User: A phenylalanine sits in a loop just ahead of a leucine-rich helix in this bacterial CENP-V/GFA domain-containing protein. How does a 63-residue minibinder fare against that site?

Target: MVDVVLKCRCGAVQGMARDVSARSVTRAVCYCDDCQAFACYLGRETTILDEYGGTEVFQMTPAQIDIRRGTQQLRCVRLTAGGMYRWYTACCHTPVANTVSARLPFVAVIHAFMDATGVPDNHLGPVRFRVQGRHARGTPPYRTVYKGFPARMLLRVLPRLLLAILRRQHRPTPFFDATGRPVVTPHVLAA

Starting binder: DDKEEKAMKSFVKDLERIEKKNPPNDDDDDEIVRKFMEAFAKFLKKVFGDDDDVFKFFEFFFR

Backbone model:
Amino acid sequence: MVDVVLKCRCGAVQGMARDVSARSVTRAVCYCDDCQAFACYLGRETTILDEYGGTEVFQMTPAQIDIRRGTQQLRCVRLTAGGMYRWYTACCHTPVANTVSARLPFVAVIHAFMDATGVPDNHLGPVRFRVQGRHARGTPPYRTVYKGFPARMLLRVLPRLLLAILRRQHRPTPFFDATGRPVVTPHVLAA
Amino acid sequence: DDKEEKAMKSFVKDLERIEKKNPPNDDDDDEIVRKFMEAFAKFLKKVFGDDDDVFKFFEFFFR
């Protein structure tokens, strides 16, 4: 397991993701239209999306994430009132992570916020799942791109999430305050 | 907590039942995924009650 530096593009926001490994984290690429819309909203498609419209994420718990500098730059958007909380930095529009709620210990950290300089790719492990391929742009040249979410992914993610719930790993967190409200008021884009 | 542990055991039993009846494969498993997420939603209701933010995670998987 390794600790990975978290850093926005301009360096104003910095932190750490702890205990990152192929075992502790689910590394995935999501081709869904919501992830693509978030990249478009930020004006950072070429740095967030791959050639086929996929966003690489590292799914982990909030308890693994510590933002140590620049927290005043954190911003939050929801594409709809019922959508995920999508976190980014105001200073340079770096996508940070997607979260669900204060009580659910689920965070998908976006690759652009992970500073893997000096961390070999083999420590992060391979991309385990490429999902939501029905929204991919063109035909990704990978062996397996699932149209939706495969059962194999849920069999990995749901048990880990349940264990994290029992261990109260929704806290500490940089995203929600002690009352369970997001640390910044989300901007809701669509009604 | 005994309530949370009981809910966890019930969810694990539900997953085992669904998997036995519908063995997963490497292709898209939309029906199996729906059944897993329904079992997960039951767990979430037992532990968290009717929290709208929690159920929005469920909707993400069924869009």

Advisor: The starting binder has no reliably predicted position on the target. All structures and effects on binding here are computed, and none is tested by experiment.

User: What does D26N/F60Y do to the binder?

Advisor: This mutant performs about level with the start in silico, so it is set aside. Removing a loop charge and adding a hydroxyl in helix 3 leaves the binding mode unresolved.

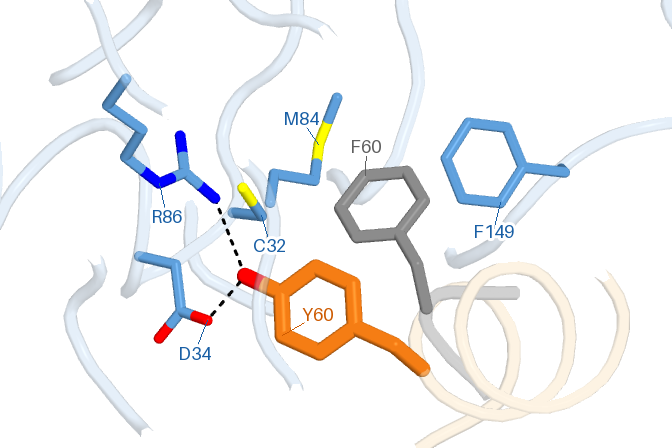
F60Y near target M84 and F149, with the old side chain gray, the new one orange and target residues blue. Dashes in these pictures mark polar contacts in a single prediction; the text goes by what most predictions agree on, which may be fewer bonds.

User: And F36K/F40Y/F57Y/F61L?

Advisor: Performance in silico hardly moves, and the start stays as the parent sequence. These phenylalanines lie in binder helices 2 and 3, but neither design docks convincingly enough to interpret.

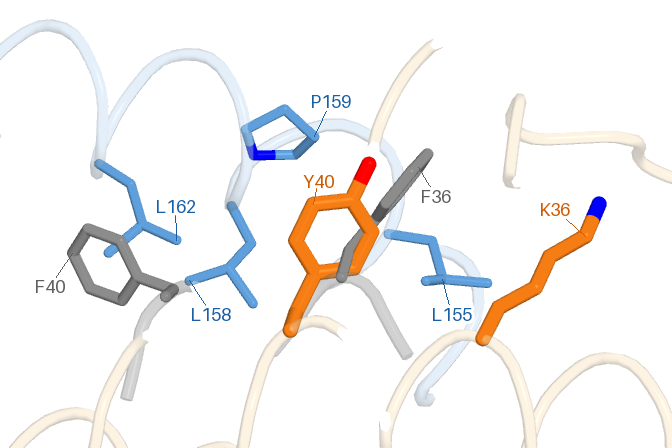
F40Y and F36K near target L155, L158 and L162, with the old binder overlaid on the new pose.

User: What about F40N/D51S?

Advisor: It underperforms in silico and is dropped. Helix 2 loses a hydrophobic ring and a binder loop loses a charge, though no trustworthy contacts explain the decline.

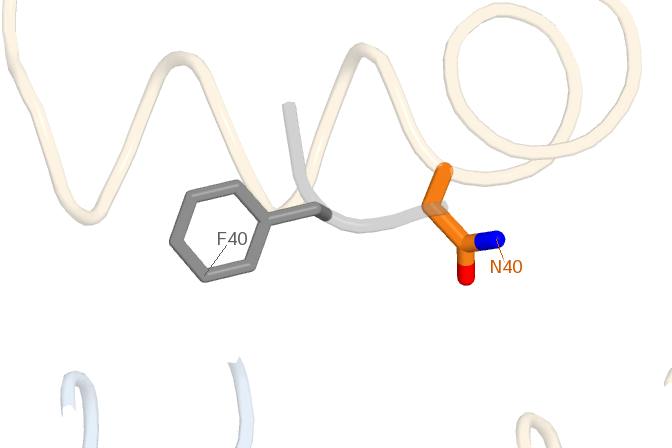
F40N, with the old binder overlaid on the new pose and no target residue close enough to draw.

User: How does K20R/F48M fare?

Advisor: It outperforms the start in silico and becomes the parent sequence. A credible complex appears, with M48 in binder helix 2 against target R103 and I165, while R20 in helix 1 makes no lasting contact. Flexible methionine may fit where a rigid ring does not, but neither edit is tested alone.

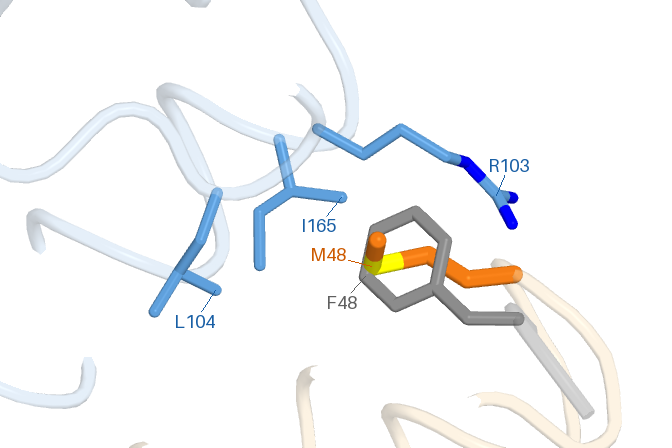
F48M beside target R103, L104 and I165.

User: What happens with D29Y/M48Q/D51W?

Advisor: The mutant underperforms in silico, so the parent sequence stands. Binder D29, in a loop, hydrogen-bonds to the backbone of target A151; tyrosine loses that bond and the contact with target P150. Polar Q48 lets go of target R103 and I165. Binder W51 reaches target L162 and I165, but the pose shifts and helix 2 loses contact with target L154, which may outweigh the gains.

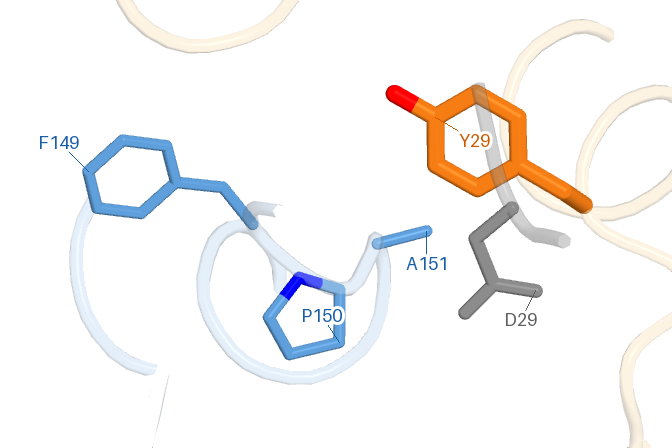
D29Y near target F149, P150 and A151.

User: And E19M/D30Y?

Advisor: This pair underperforms in silico and is discarded. Binder E19 in helix 1 and D30 in helix 2 only graze target L155 and R134 respectively. Such light contacts do not explain why the mutant's placement becomes uncertain.

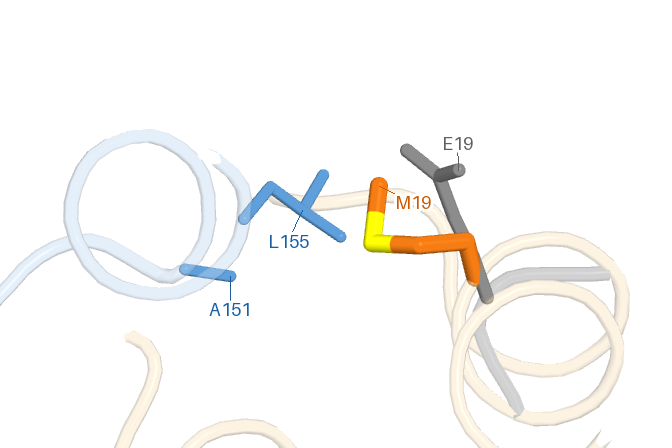
E19M near target A151 and L155.

User: What comes of D26G/D53I/F57Y?

Advisor: In silico it underperforms by a wide margin, with no dependable docking, and is dropped. In the parent sequence, D26 brushes target Y146, D53 hydrogen-bonds to target S101, and F57 nestles among target V100, L104, F106, L158 and L161. Isoleucine cannot make that bond, and tyrosine's hydroxyl may suit the greasy patch poorly.

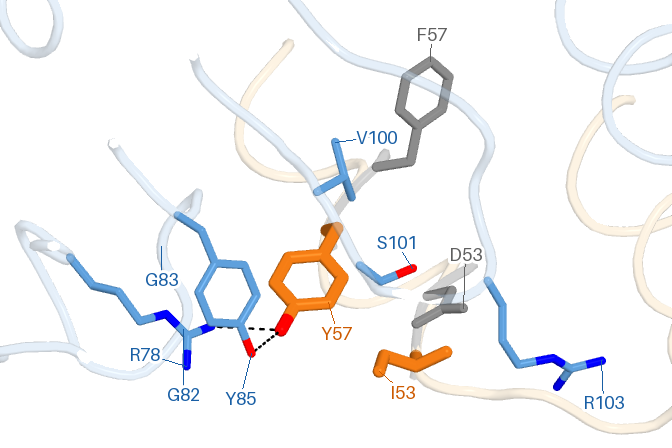
F57Y and D53I near target V100, S101 and R103.

User: How about E4D/F36G/F40I?

Advisor: It underperforms heavily in silico and is not kept. Binder F36 covers target A151, L154 and L155, while F40 covers target L158, L161 and L162. Shrinking both probably hollows out the interface, and the modeled fit is lost. Shortening binder E4 in helix 1 may also disrupt its salt bridge to target R167.

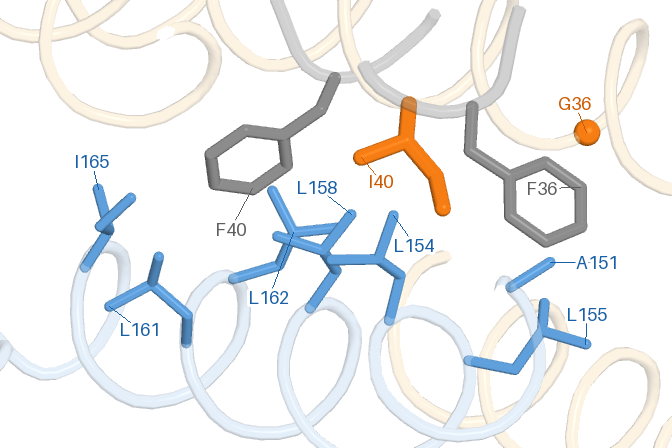
F40I and F36G facing target L154, L155, L158 and L161.

User: And E4A/D29M/F40Y/F57V?

Advisor: This mutant also falls far behind, underperforming in silico with no settled position, so the parent sequence remains. It removes the acids that bond to target R167 and A151, adds a hydroxyl facing target leucines, and shrinks binder F57. Any of these could contribute.

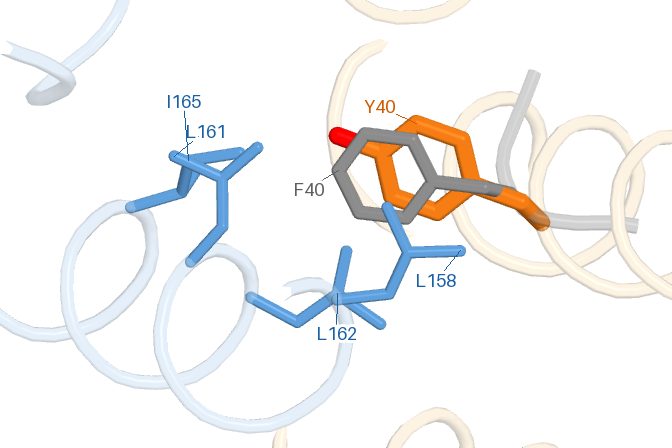
F40Y facing target L158, L161, L162 and I165.

User: What does M8G/F36L do?

Advisor: It outperforms the parent sequence in silico and replaces it. Binder L36 still covers target A151, L154 and L155, so a ring seems unnecessary there. In helix 1, G8 gives up methionine's hold on target P159 and only skims L162. Binder D29 loses its backbone bond, but F43 gains target I165, M48 gains target L104, and E4 pairs with target R168. Smaller side chains may let the helices settle differently.

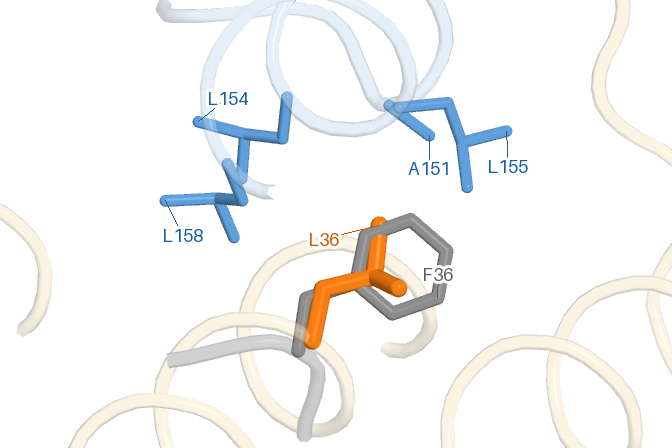
F36L against target A151, L154 and L155.

User: What about D26E/L44V/D53N?

Advisor: It roughly ties in silico and is not adopted. Binder E26 loses aspartate's salt bridge to target R152, and V44 in helix 2 slips away from target L104. Binder N53 trades contact with target S101 for hydrogen bonds to target R78 and Y85, so gains and losses may cancel.

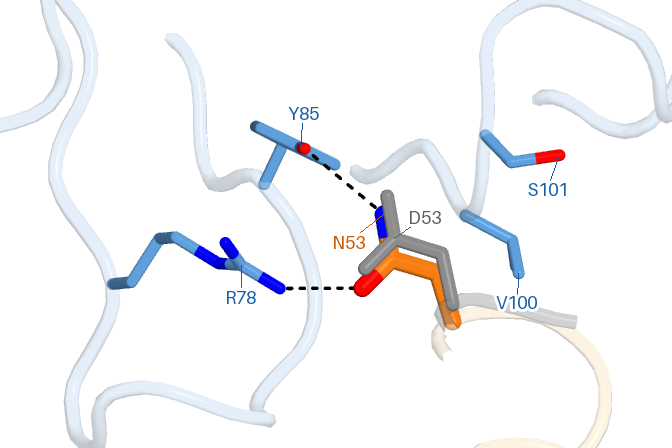
D53N near target R78, Y85 and S101.

User: And E4D/V12L/D53P/F57L?

Advisor: Little changes in silico, and the parent sequence holds. Binder D4 loses the salt bridge to target R168, P53 leaves target S101, and L12 finds no steady partner. Binder F57 only grazes the target in this parent sequence, which may be why leucine is tolerated.

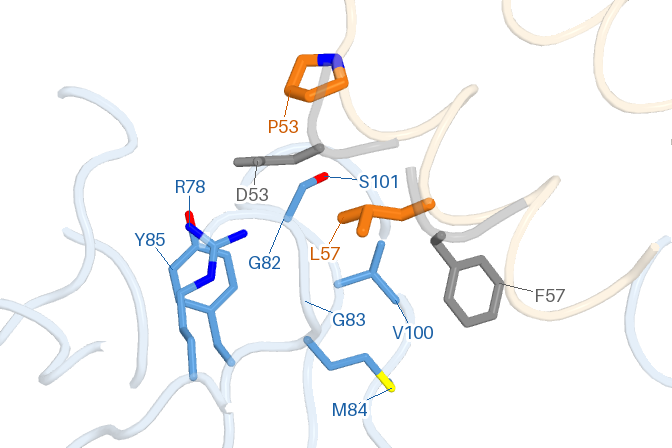
F57L and D53P near target V100 and S101.

User: How does F11M/L44Y/F61M turn out?

Advisor: The mutant outperforms in silico, and all three edits carry forward. Binder M11 keeps phenylalanine's contacts with target L158 and L162. Y44 rests against target L104 and I165, which leucine scarcely reaches, and binder F40 now meets them too. Binder M61 retains target F149, adds L154 and makes a backbone hydrogen bond to target Q132. Fuller hydrophobic coverage is a plausible reason for the gain.

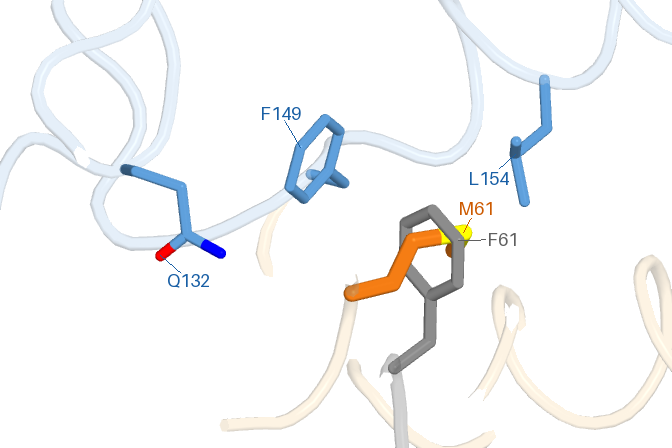
F61M beside target Q132, F149 and L154.

User: What about L15V/F40V/Y44E?

Advisor: It underperforms sharply in silico, loses its defined placement and is rejected. Binder L15 in helix 1 lies against target P159, F40 spans target L104, L158, L161 and I165, and Y44 shares L104 and I165. The valines probably leave gaps, while glutamate brings charge to a nonpolar surface.

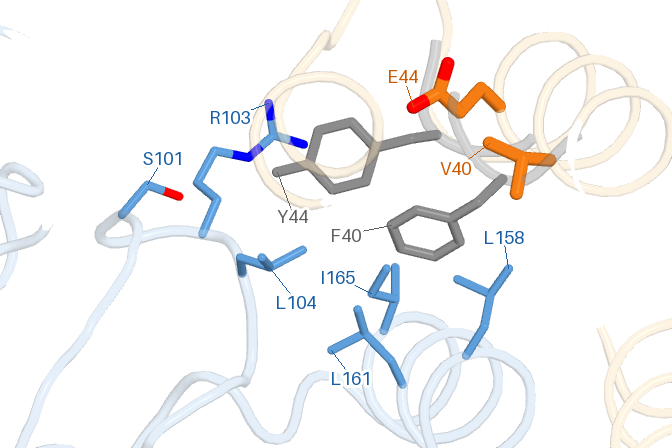
F40V and Y44E near target L104, L158, L161 and I165.

User: And V12L/N25L/D28E?

Advisor: This one outperforms in silico and is the new parent sequence. Binder L12 now reaches target P159 and L162; it makes no such contacts in the earlier V12L mutant, so context seems to matter. In the binder loop, L25 gains target A151, and E28 preserves aspartate's contact with target Y146 and bond to the K147 backbone. Binder D27 newly bonds to the backbone of target A151 and R152, where an acid suits the start of a helix.

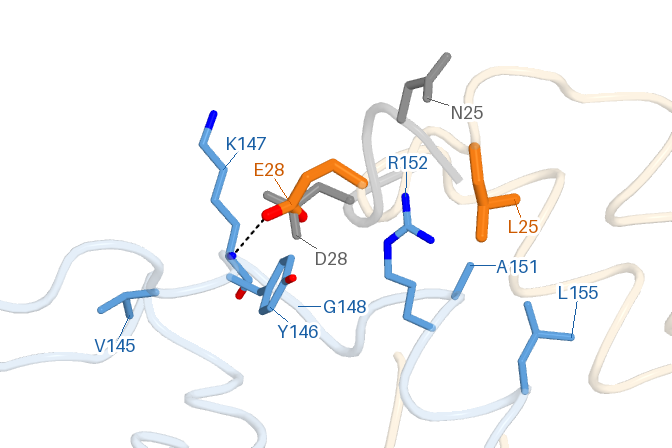
D28E and N25L near target Y146, K147, A151 and R152.

User: What follows from K9R/V33K/F57L/F60I?

Advisor: It outperforms the parent sequence in silico and takes its place. Binder K33 in helix 2 keeps valine's contacts with target A151 and L154 and adds a hydrogen bond to the target F149 backbone. Lysine's nonpolar stem and charged tip can serve both roles, which may offset losses elsewhere: binder L57 touches the target only lightly, and I60 keeps target M84 but loses C32 and F149. Binder R9 stays clear of the interface.

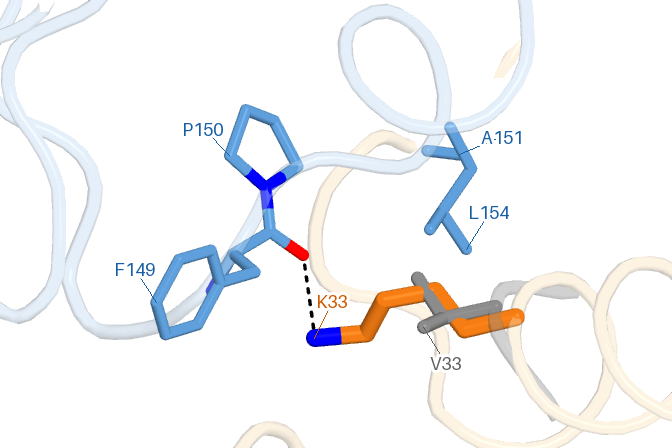
V33K beside target F149, A151 and L154.

User: How about E4A/E31D?

Advisor: The result in silico is about even, so neither edit is kept. Binder A4 gives up the salt bridge to target R168, suggesting that this pairing adds little. Binder position 31, in helix 2, has no stable partner either way.

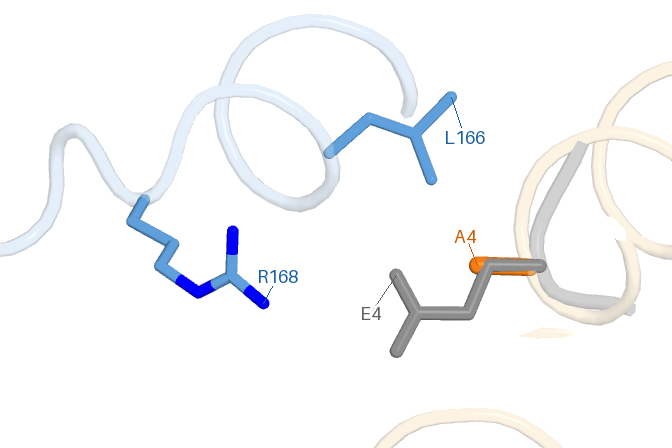
E4A near target L166 and R168.

User: And E5L/K13D?

Advisor: It essentially matches the parent sequence in silico and is left behind. Both edits lie in binder helix 1, where L5 just brushes target L166 and D13, like lysine, stays off the interface.

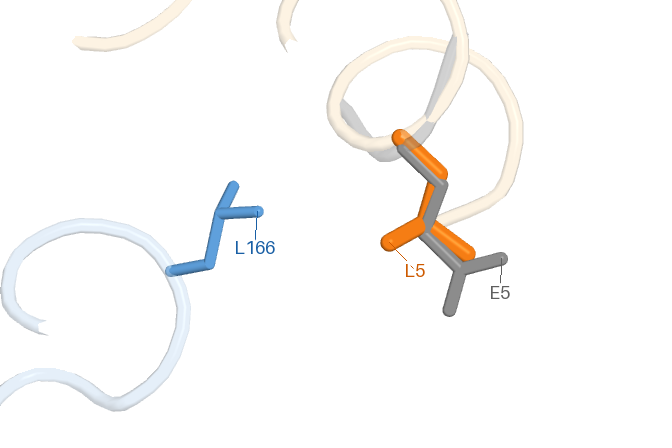
E5L near target L166.

User: Which design comes out best?

Advisor: The one completed by K9R/V33K/F57L/F60I, which far outperforms the start in silico and has a confidently predicted interface.

Final binder: DDKEEKAGRSMLKDLERIERKNPPLDDEDDEIKRKLMEAFAKFYKKVMGDDDDVFKLFEIMFR

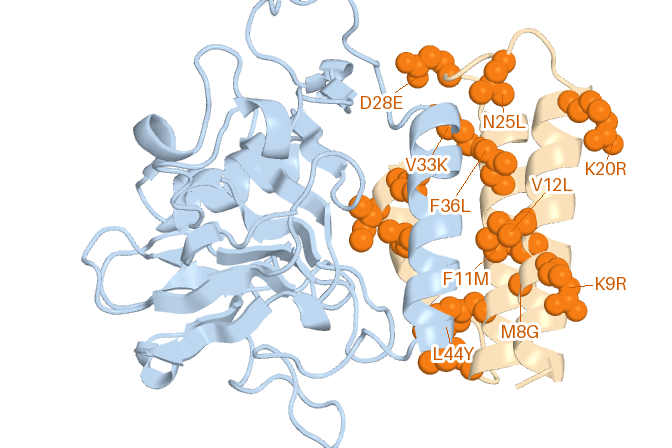
The final complex, with the target pale blue, the binder pale orange and side chains that differ from the start as orange spheres.

User: So what does this target want from a binder?

Advisor: The predictions favor hydrophobic coverage of the target helix from A151 to L166, together with L104. Binder F40 and Y44 supply aromatic bulk at the center, supported by F43. Leucine or methionine suits binder positions 11, 12, 15, 25, 36 and 37, with M48 against target R103 and M61 against target F149.

Around that core, the models favor acids at binder 27 and 28 and lysine at 33, bonding to the target backbone from K147 to R152. Binder D50 and D53 pair with target R103, and binder R63 with target D33 and D34, although replacing D53 can be tolerated, as can losing E4's salt bridge.

The predictions argue against shrinking binder F40 or making it polar, putting charge at position 44, or placing glutamine at 48. Since every mutant combines edits, these preferences are inferences.